Editing a nanobody against protein-arginine-phosphatase

The target was a protein-arginine-phosphatase from Bacillales, an enzyme that removes phosphate from phosphorylated arginine. The site lay across several helices, part of a strand and neighbouring loops, offering aromatic side chains, charged groups and exposed backbone.

Target sequence: MYRILFVCTGNTCRSPMAEAILKQQLLEAGIPNIEVKSAGVAAGTGFPMSEGALHALSQRQIPGQEHMSQMFTEELGNWADLILTMTTSHKQLVGNRFPQFLDKVFTLKEYAGGYSDWDIADPFGGGQEDYNQSADEIEQAILKIVPTLQKFDT

Starting nanobody: EVQLVESGGGVVQPGRSLRLSCAASGFRIRLNVMHWVRQAPGKGLEWIGNIGPGGATNYNPSLKSLVTISRDDSTNTLYLQMNSLRAEDTAIYYCARSNPDSGGRGPKGFASWGKGTLVTVSS

This is the structural model for those sequences.
Amino acid sequence: MYRILFVCTGNTCRSPMAEAILKQQLLEAGIPNIEVKSAGVAAGTGFPMSEGALHALSQRQIPGQEHMSQMFTEELGNWADLILTMTTSHKQLVGNRFPQFLDKVFTLKEYAGGYSDWDIADPFGGGQEDYNQSADEIEQAILKIVPTLQKFDT
Amino acid sequence: EVQLVESGGGVVQPGRSLRLSCAASGFRIRLNVMHWVRQAPGKGLEWIGNIGPGGATNYNPSLKSLVTISRDDSTNTLYLQMNSLRAEDTAIYYCARSNPDSGGRGPKGFASWGKGTLVTVSS
């Protein structure tokens, strides 16, 4: 079982959208043996996904998930085989605080390789269009990496 | 010390295939975004494509059907396979590493470059 952890700040916007989108893409690709979670580097516990994030997912026909925010911990880092952060600042924070994870932490866009800017825009404080744009960036990067995940479905 | 050494260039007839190698030292290619770039005589740099840490490949759309980028993590070596070579593919071919701690910038954001290997396509 290969385990992927998405990381943003609050775990209510970007990283839970990434979790939901990857779960849907893995289902559609027939890759059932990959486990996906998300967390935040400054998250409260038990907050639901933001309304903008839920709406952005519903427009992509991804069913609402029961999401509860959680803090990124050493335990979650050890659980993950791959840690994908939403921004280079998140990557640097994880790597500085937990240097043992340096070989498995990347930004999502870095991991995909096809981008000159490795940050997913923060929709917080914006309107629905900002959430939709962040969801689109996340989805496009995930589509690039899904084919490379087939080797871990064992 | 970071080094990138390209090899496998030479004179090749049109229509043939060629595989270039880039031996990396001082860092692990599997943890980096690695690129191929070329420069024809008297011309500017042209980005060929890259490979991300997870193995996802991305290509210049004008070259996509003609090239394949791969790597061997155990030998820390990057490869460029080129097919159906034409005279316009004559260039110096470079491998490059994206800056590992900044947002990637494609060709202009490279932290490290090799010296290049010359490919001449001529009958």
């Amino acid at each position: 079982m290969y385990r992927i952890l998405f990381v943003c700040t609050g775990n209510t916007c970007r990283s839970p959208m990434a979790e939901a989108i990857l779960k849907q893409q893995l289902l559609e690709a027939g890759i059932p043996n990959i486990e996906v979670k998300s967390a935040g580097v400054a998250a409260g516990t038990g907050f639901p996904m933001s309304e903008g994030a839920l709406h952005a997912l519903s427009q992509r026909q991804i069913p609402g998930q029961e999401h509860m925010s959680q803090m990124f911990t050493e335990e979650l880092g050890n659980w993950a085989d791959l840690i994908l952060t939403m921004t280079t600042s998140h990557k640097q924070l994880v790597g500085n605080r937990f240097p043992q994870f340096l070989d498995k932490v990347f930004t999502l866009k870095e991991y995909a390789g096809g981008y000159s800017d490795w940050d997913i825009a923060d929709p917080f404080g914006g309107g629905q269009e900002d959430y939709n744009q962040s969801a689109d960036e996340i989805e496009q990067a995930i589509l690039k990496i899904v084919p490379t995940l087939q080797k871990f479905d064992t | 010390e970071v080094q990138l050494v390209e090899s496998g260039g030479g004179v090749v007839q049109p229509g043939r295939s060629l595989r270039l190698s880039c031996a990396a030292s001082g860092f692990r290619i599997r943890l980096n975004v690695m690129h191929w770039v070329r420069q024809a005589p008297g011309k500017g740099l042209e980005w060929i494509g890259n490979i991300g840490p997870g193995g996802a490949t991305n290509y210049n759309p004008s070259l996509k059907s003609l090239v394949t980028i791969s790597r061997d993590d155990s030998t820390n070596t990057l490869y460029l396979q080129m097919n159906s070579l034409r005279a316009e593919d004559t260039a110096i071919y470079y491998c490059a590493r994206s800056n590992p701690d900044s947002g990637g910038r494609g060709p202009k954001g490279f932290a490290s470059w090799g010296k290049g290997t010359l490919v001449t396509v001529s009958s």

All structures and changes in binding described here were computed, and none was confirmed by measurement. Residues are numbered sequentially along each chain, with no antibody numbering scheme.

In the starting model, the binder's CDR1 loop placed R28 in a salt bridge with target D103, L31 against target D103 and F106, and V33 against target E110, G113 and W118. CDR2 rested on target F106, Y111 and A112 and hydrogen-bonded to nearby backbone and lysines. In CDR3, S98 lay against target W118, and R105 paired its backbone with that of target S116. Each variant was made from the best design so far, called the reference, and all edits were in the binder.

The predicted affinity of the A111G variant came out ahead of the starting design's. This CDR3 position had no lasting contact with the target as either alanine or glycine, so the contacts did not explain the gain. Losing the methyl group may have given the loop more freedom to settle. A111G became the reference.

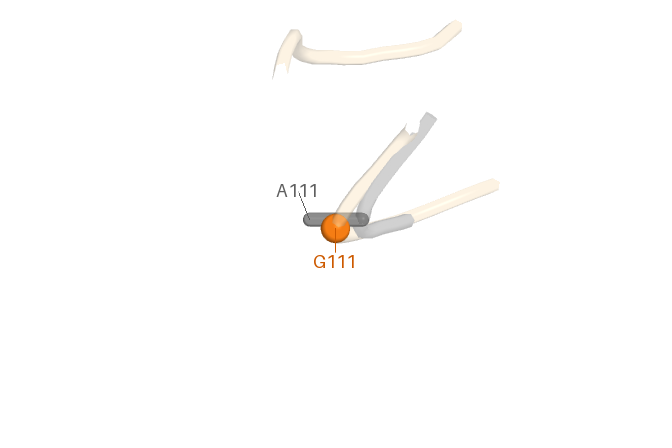
A111G, with no target residue near enough to draw; close-ups show old side chains in gray, new ones in orange and target residues in blue. These views use one predicted model apiece and draw its polar contacts as dashes; the text goes by what most predictions agree on, which may be fewer bonds.

For binding to the target, R28S+N99D+P107I was predicted to be detrimental. Serine at 28 gave up the salt bridge to target D103, while in CDR3 position 99 still only grazed target W118 and position 107 stayed out of contact. Binder G103 gained a backbone hydrogen bond with W118. The lost charge pair was a plausible cost, though no edit was tested alone.

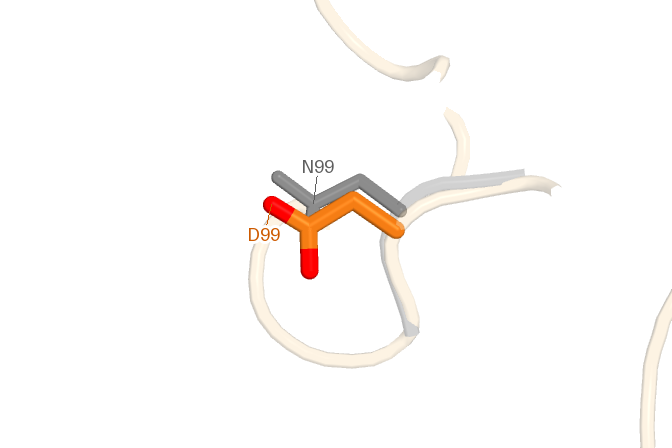
N99D, with no target residue near enough to draw.

In the R28S+D101S variant, the binder's modelled hold on the target was far weaker. No reliable pose emerged, so the new contacts were unknown. The edits removed the arginine that paired with target D103 and a CDR3 aspartate that had brushed target T88 and Q92. The reference stayed as it was.

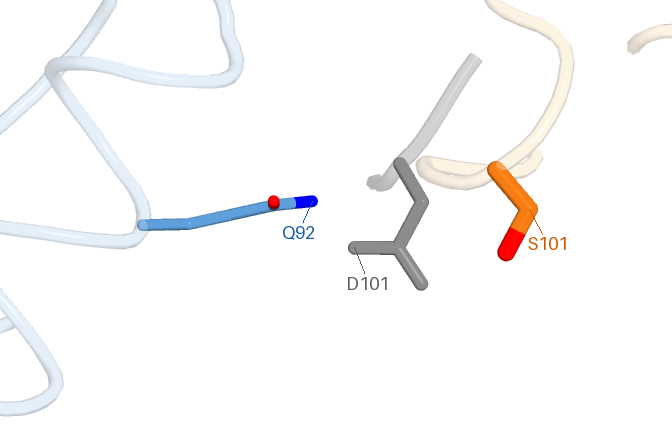
D101S near target Q92, with the variant laid onto the reference pose.

Predicted affinity improved with P100E+D101S. In CDR3, position 100 went from lightly touching target K91 and W118 to touching W118 alone, and position 101 from T88 and Q92 to T88 and W118. New hydrogen bonds appeared elsewhere: binder T57's backbone to target K144, binder G103's backbone to that of target S116, and binder R105 to the backbone of target G114. This suggested an indirect benefit from how the loops sat. Both edits joined A111G in the reference.

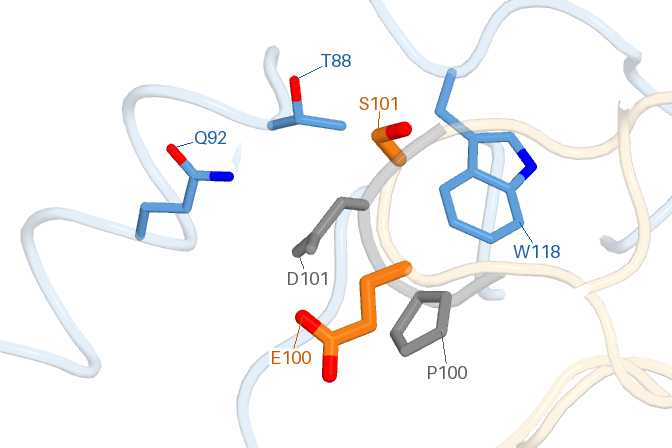
P100E+D101S with target T88, Q92 and W118.

Set against this new reference, V33P+S101G+R105D came out far behind in computed affinity. The binder could not be placed with confidence. Previously, V33 had packed against target E110 and W118, S101 had skimmed T88 and W118, and R105 had bonded to the G114 backbone. Proline restricts a backbone, glycine loosens it, and aspartate reversed a charge near an acidic stretch of the target, so any of them could have contributed.

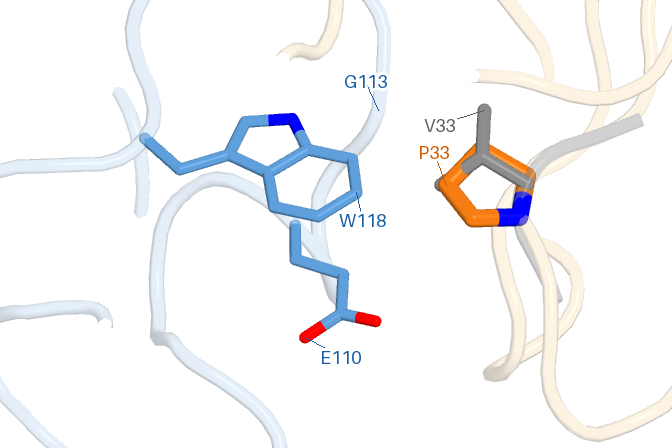
V33P with target E110, G113 and W118.

N99D+S101E was predicted to be strongly detrimental to binding. Both original CDR3 residues had made only glancing contacts around target W118, and the variant yielded no trustworthy pose. Added negative charge may have been unwelcome near target E110 and D117, although the glutamate at binder position 100 had been tolerated.

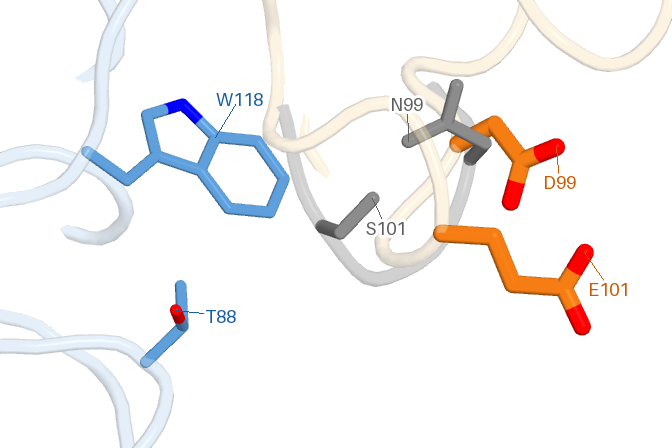
N99D+S101E with target T88 and W118.

In the E100P+P107I+F110I variant, the binder's predicted hold was stronger. The restored proline regained a light touch on target K91 alongside W118, and position 110 remained out of contact. I107 made a backbone hydrogen bond to target Y115, where P107 had made no steady contact. Binder G104 and G106 paired with the backbones of target D117 and Y115, and framework W47 settled against Y115. In exchange, the binder lost the bonds from G103 to target S116 and R105 to target G114, and N58's packing on G114.

Unlike proline, isoleucine has a backbone NH to donate, which may have helped CDR3 align with the target loop. However, P107I had also appeared in a losing variant without making that bond, so the credit belonged to the combination. It became the reference.

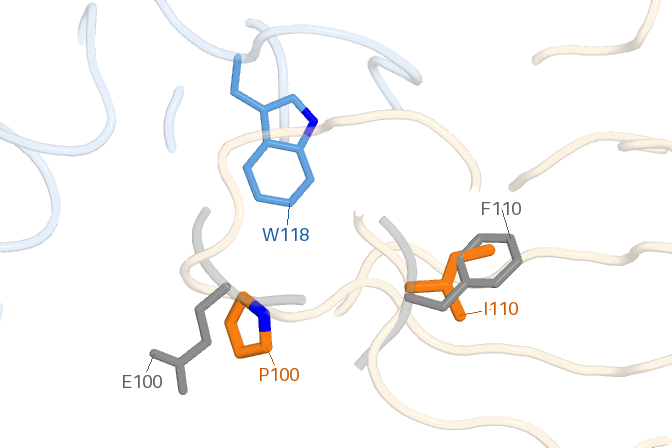
E100P and F110I with target W118.

Expected affinity was severely compromised by V33D+G103A. No dependable pose was found. V33 had rested on target E110 and W118, an unpromising place for a negative charge, and binder G103 had shared a backbone hydrogen bond with W118 that may have needed glycine's flexibility. The two effects could not be separated.

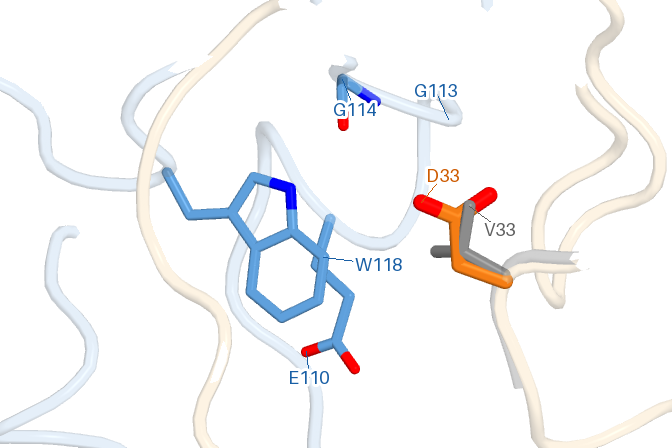
V33D with target E110, G113, G114 and W118, with the variant laid onto the reference pose.

The modelled affinity of V33I+N99S+G111A fell far behind the reference's. The binder adopted a different pose, with I33 against target F106 and Y111 instead of E110 and W118. Position 99 lost its faint contact with W118, and binder position 111 still made none. The larger isoleucine may have fitted poorly where valine sat, but this variant also undid the helpful A111G.

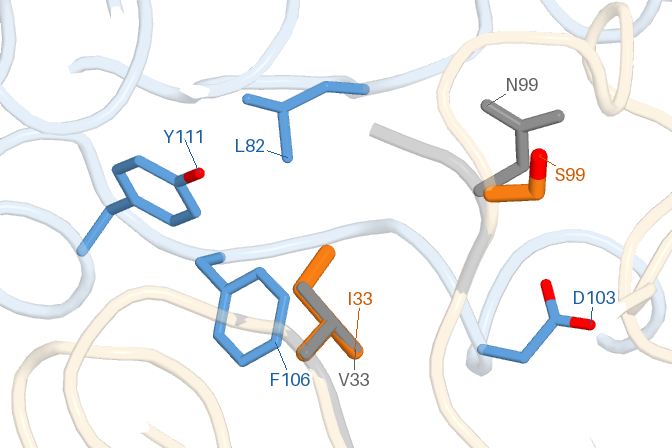
V33I and N99S with target L82, D103, F106 and Y111, with the old binder laid onto the new pose.

For predicted binding, S98R alone was highly detrimental. Arginine kept this CDR3 position's packing against target W118 and added a hydrogen bond to the S116 backbone, while binder R105 came to rest on S116. But V33 lost target E110, and G104 lost its bond with target D117. The long side chain apparently made its new contact at the expense of the surrounding fit.

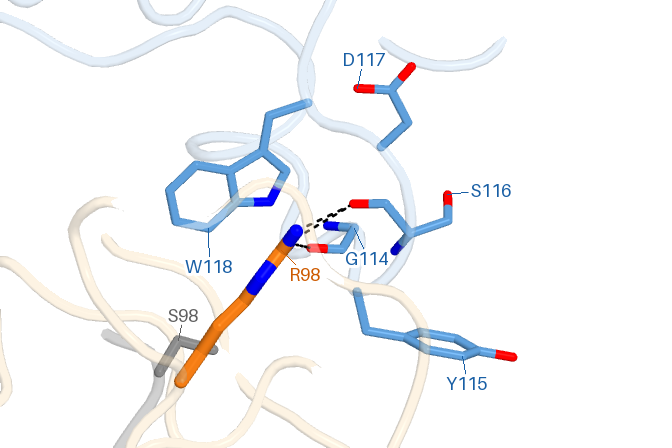
S98R beside the target loop from G114 to W118.

With V33I+N99S, the computed hold on the target was far weaker. The pose changed again, moving position 33 from target E110 and W118 to F106 and Y111, while position 99 left W118 and just reached target Y2. Binder G111 was retained this time, so these two edits were enough for a large loss.

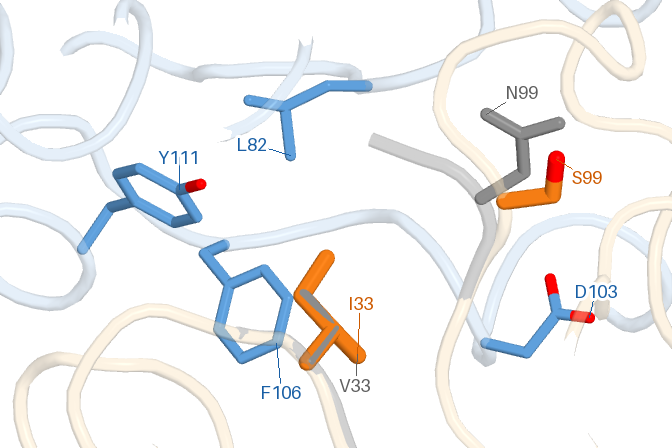
V33I+N99S with target L82, D103, F106 and Y111, with the old binder laid onto the new pose.

Predicted affinity was compromised by P100T+G106L. T100 grazed target W118 but no longer K91, and L106 lost the glycine's backbone bond with target Y115. The contacts from binder W47 to Y115 and G104 to D117 also disappeared, while those from N58 to target G114 and G103 to target S116 returned. CDR3 seemed to have slipped partway back to its earlier arrangement.

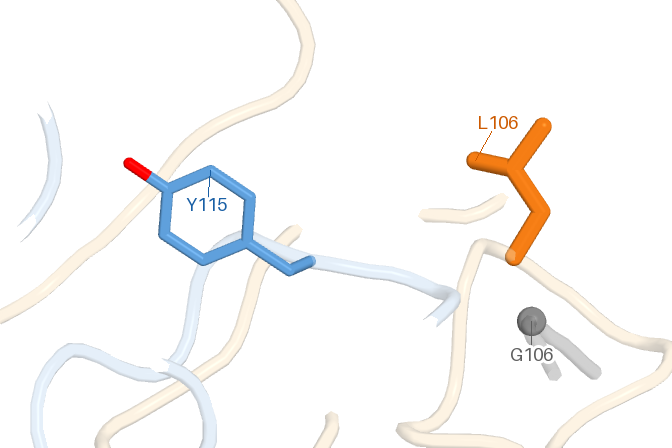
G106L with target Y115.

G103Y came out far behind the reference in computed affinity. Glycine had paired with the backbone of target W118, whereas tyrosine found no stable contact. The pose shifted, separating binder V33 from target E110 and binder S98 from W118. This turn of CDR3 probably needed a residue that was small, flexible or both.

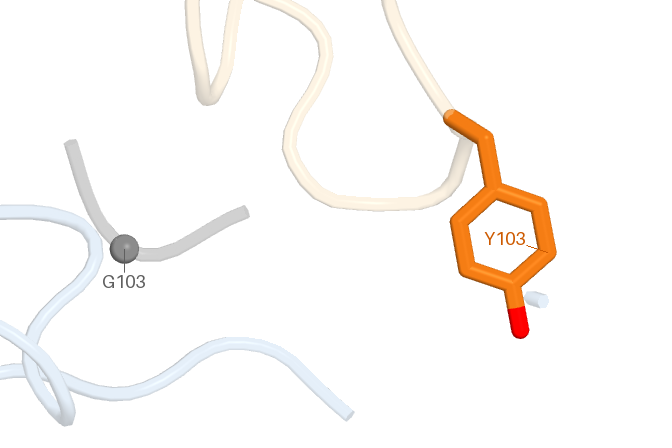
G103Y, with the old binder laid onto the new pose and no target residue near enough to draw.

G54E was predicted to be very harmful to binding. This CDR2 glycine had hydrogen-bonded through its backbone to target K151, and the variant had no convincing pose. Glutamate might look like a natural partner for lysine, but there may have been no room for a side chain, or the turn may have required glycine's backbone angles.

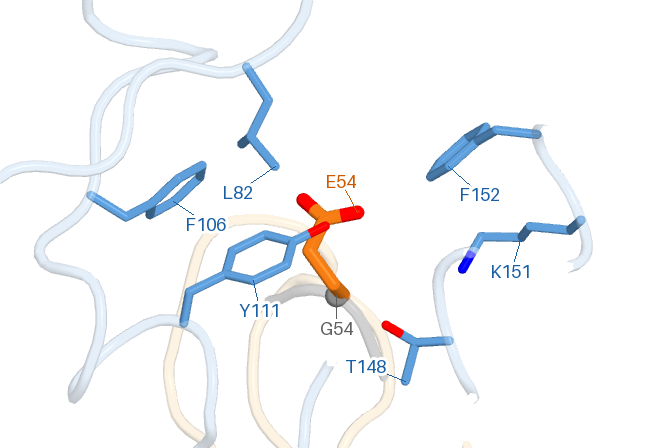
G54E with target residues including F106, Y111, T148 and K151, with the variant laid onto the reference pose.

In the S98H variant, the modelled hold was weaker. Histidine still lay against target W118, but binder G104 lost its backbone bond with target D117, as it had with S98R. The penalty was milder than arginine's, and together the two suggested that bulk here disturbed the pairing of the loops.

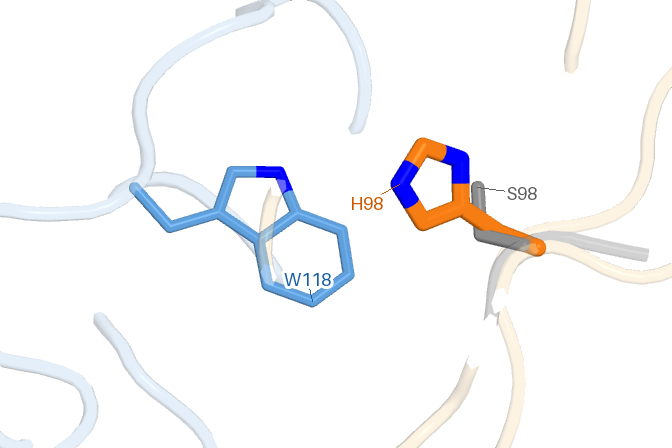
S98H with target W118.

Expected affinity dropped sharply with L31R+V33P. P33 kept valine's contacts with target E110 and W118, and R31 kept leucine's packing on target D103 while adding a hydrogen bond to its backbone. Binder G54 and A56 gained contacts with target T148 and K144, respectively, but R28 lost its salt bridge to D103. The new arginine may have displaced it, or proline may have reshaped CDR1.

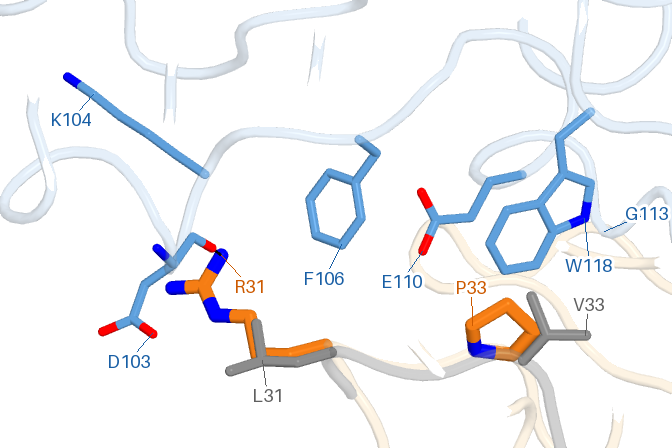
L31R+V33P with target residues including D103, F106, E110 and W118.

The predicted affinity of L31W+G54L+S101L came out far behind the reference's. No pose could be assigned reliably. Larger hydrophobic residues had replaced L31 on target D103, G54 at target K151, and S101, which had lightly touched target Q92. The result fitted a need for glycine at 54 without isolating it.

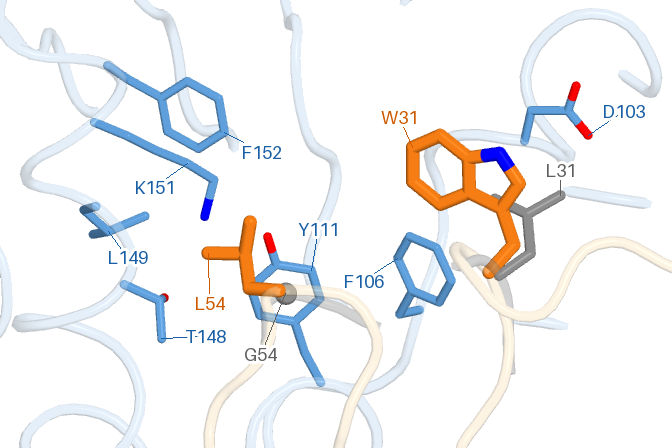
L31W and G54L with target residues including D103, F106, Y111 and K151, with the variant laid onto the reference pose.

The best design overall was the reference produced by E100P+P107I+F110I. With position 100 back to proline, it differed from the start by D101S+P107I+F110I+A111G, all in CDR3. It was predicted to bind far better than the starting nanobody, although its modelled interface was only moderately confident.

Final sequence: EVQLVESGGGVVQPGRSLRLSCAASGFRIRLNVMHWVRQAPGKGLEWIGNIGPGGATNYNPSLKSLVTISRDDSTNTLYLQMNSLRAEDTAIYYCARSNPSSGGRGIKGIGSWGKGTLVTVSS

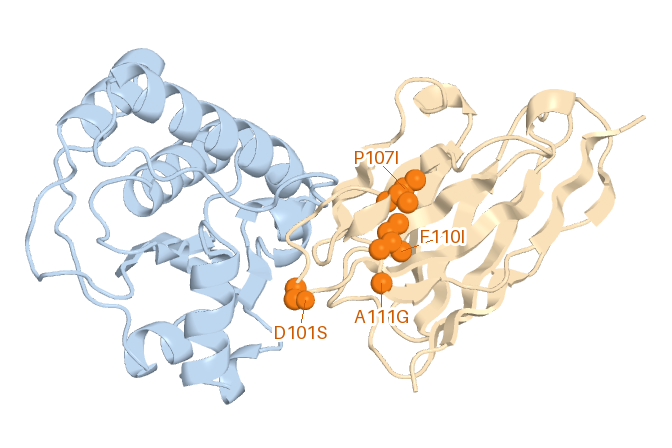
The final complex, with the target in pale blue, the binder in pale orange and the side chains that differ from the start as orange spheres.

The predictions favored a binder that laid its CDR3 backbone along the target loop from Y115 to W118. That meant glycines at 103, 104 and 106, a backbone free to hydrogen-bond at 107, and a small serine at 98 against target W118, with binder H35 and W47 packing on target Y115. In CDR1, they favored a positive R28 for target D103, L31 beside it, and a compact valine at 33 on target E110 and W118, though these positions were only edited in combinations. In CDR2, they favored glycine at 54 for target K151, while the unedited N50, P53, A56, T57 and N58 supplied further packing and hydrogen bonds. The changes to avoid were bulk at binder positions 54, 98 and 103 and, less certainly, bulk at 106 or replacement of R28, V33 or N99.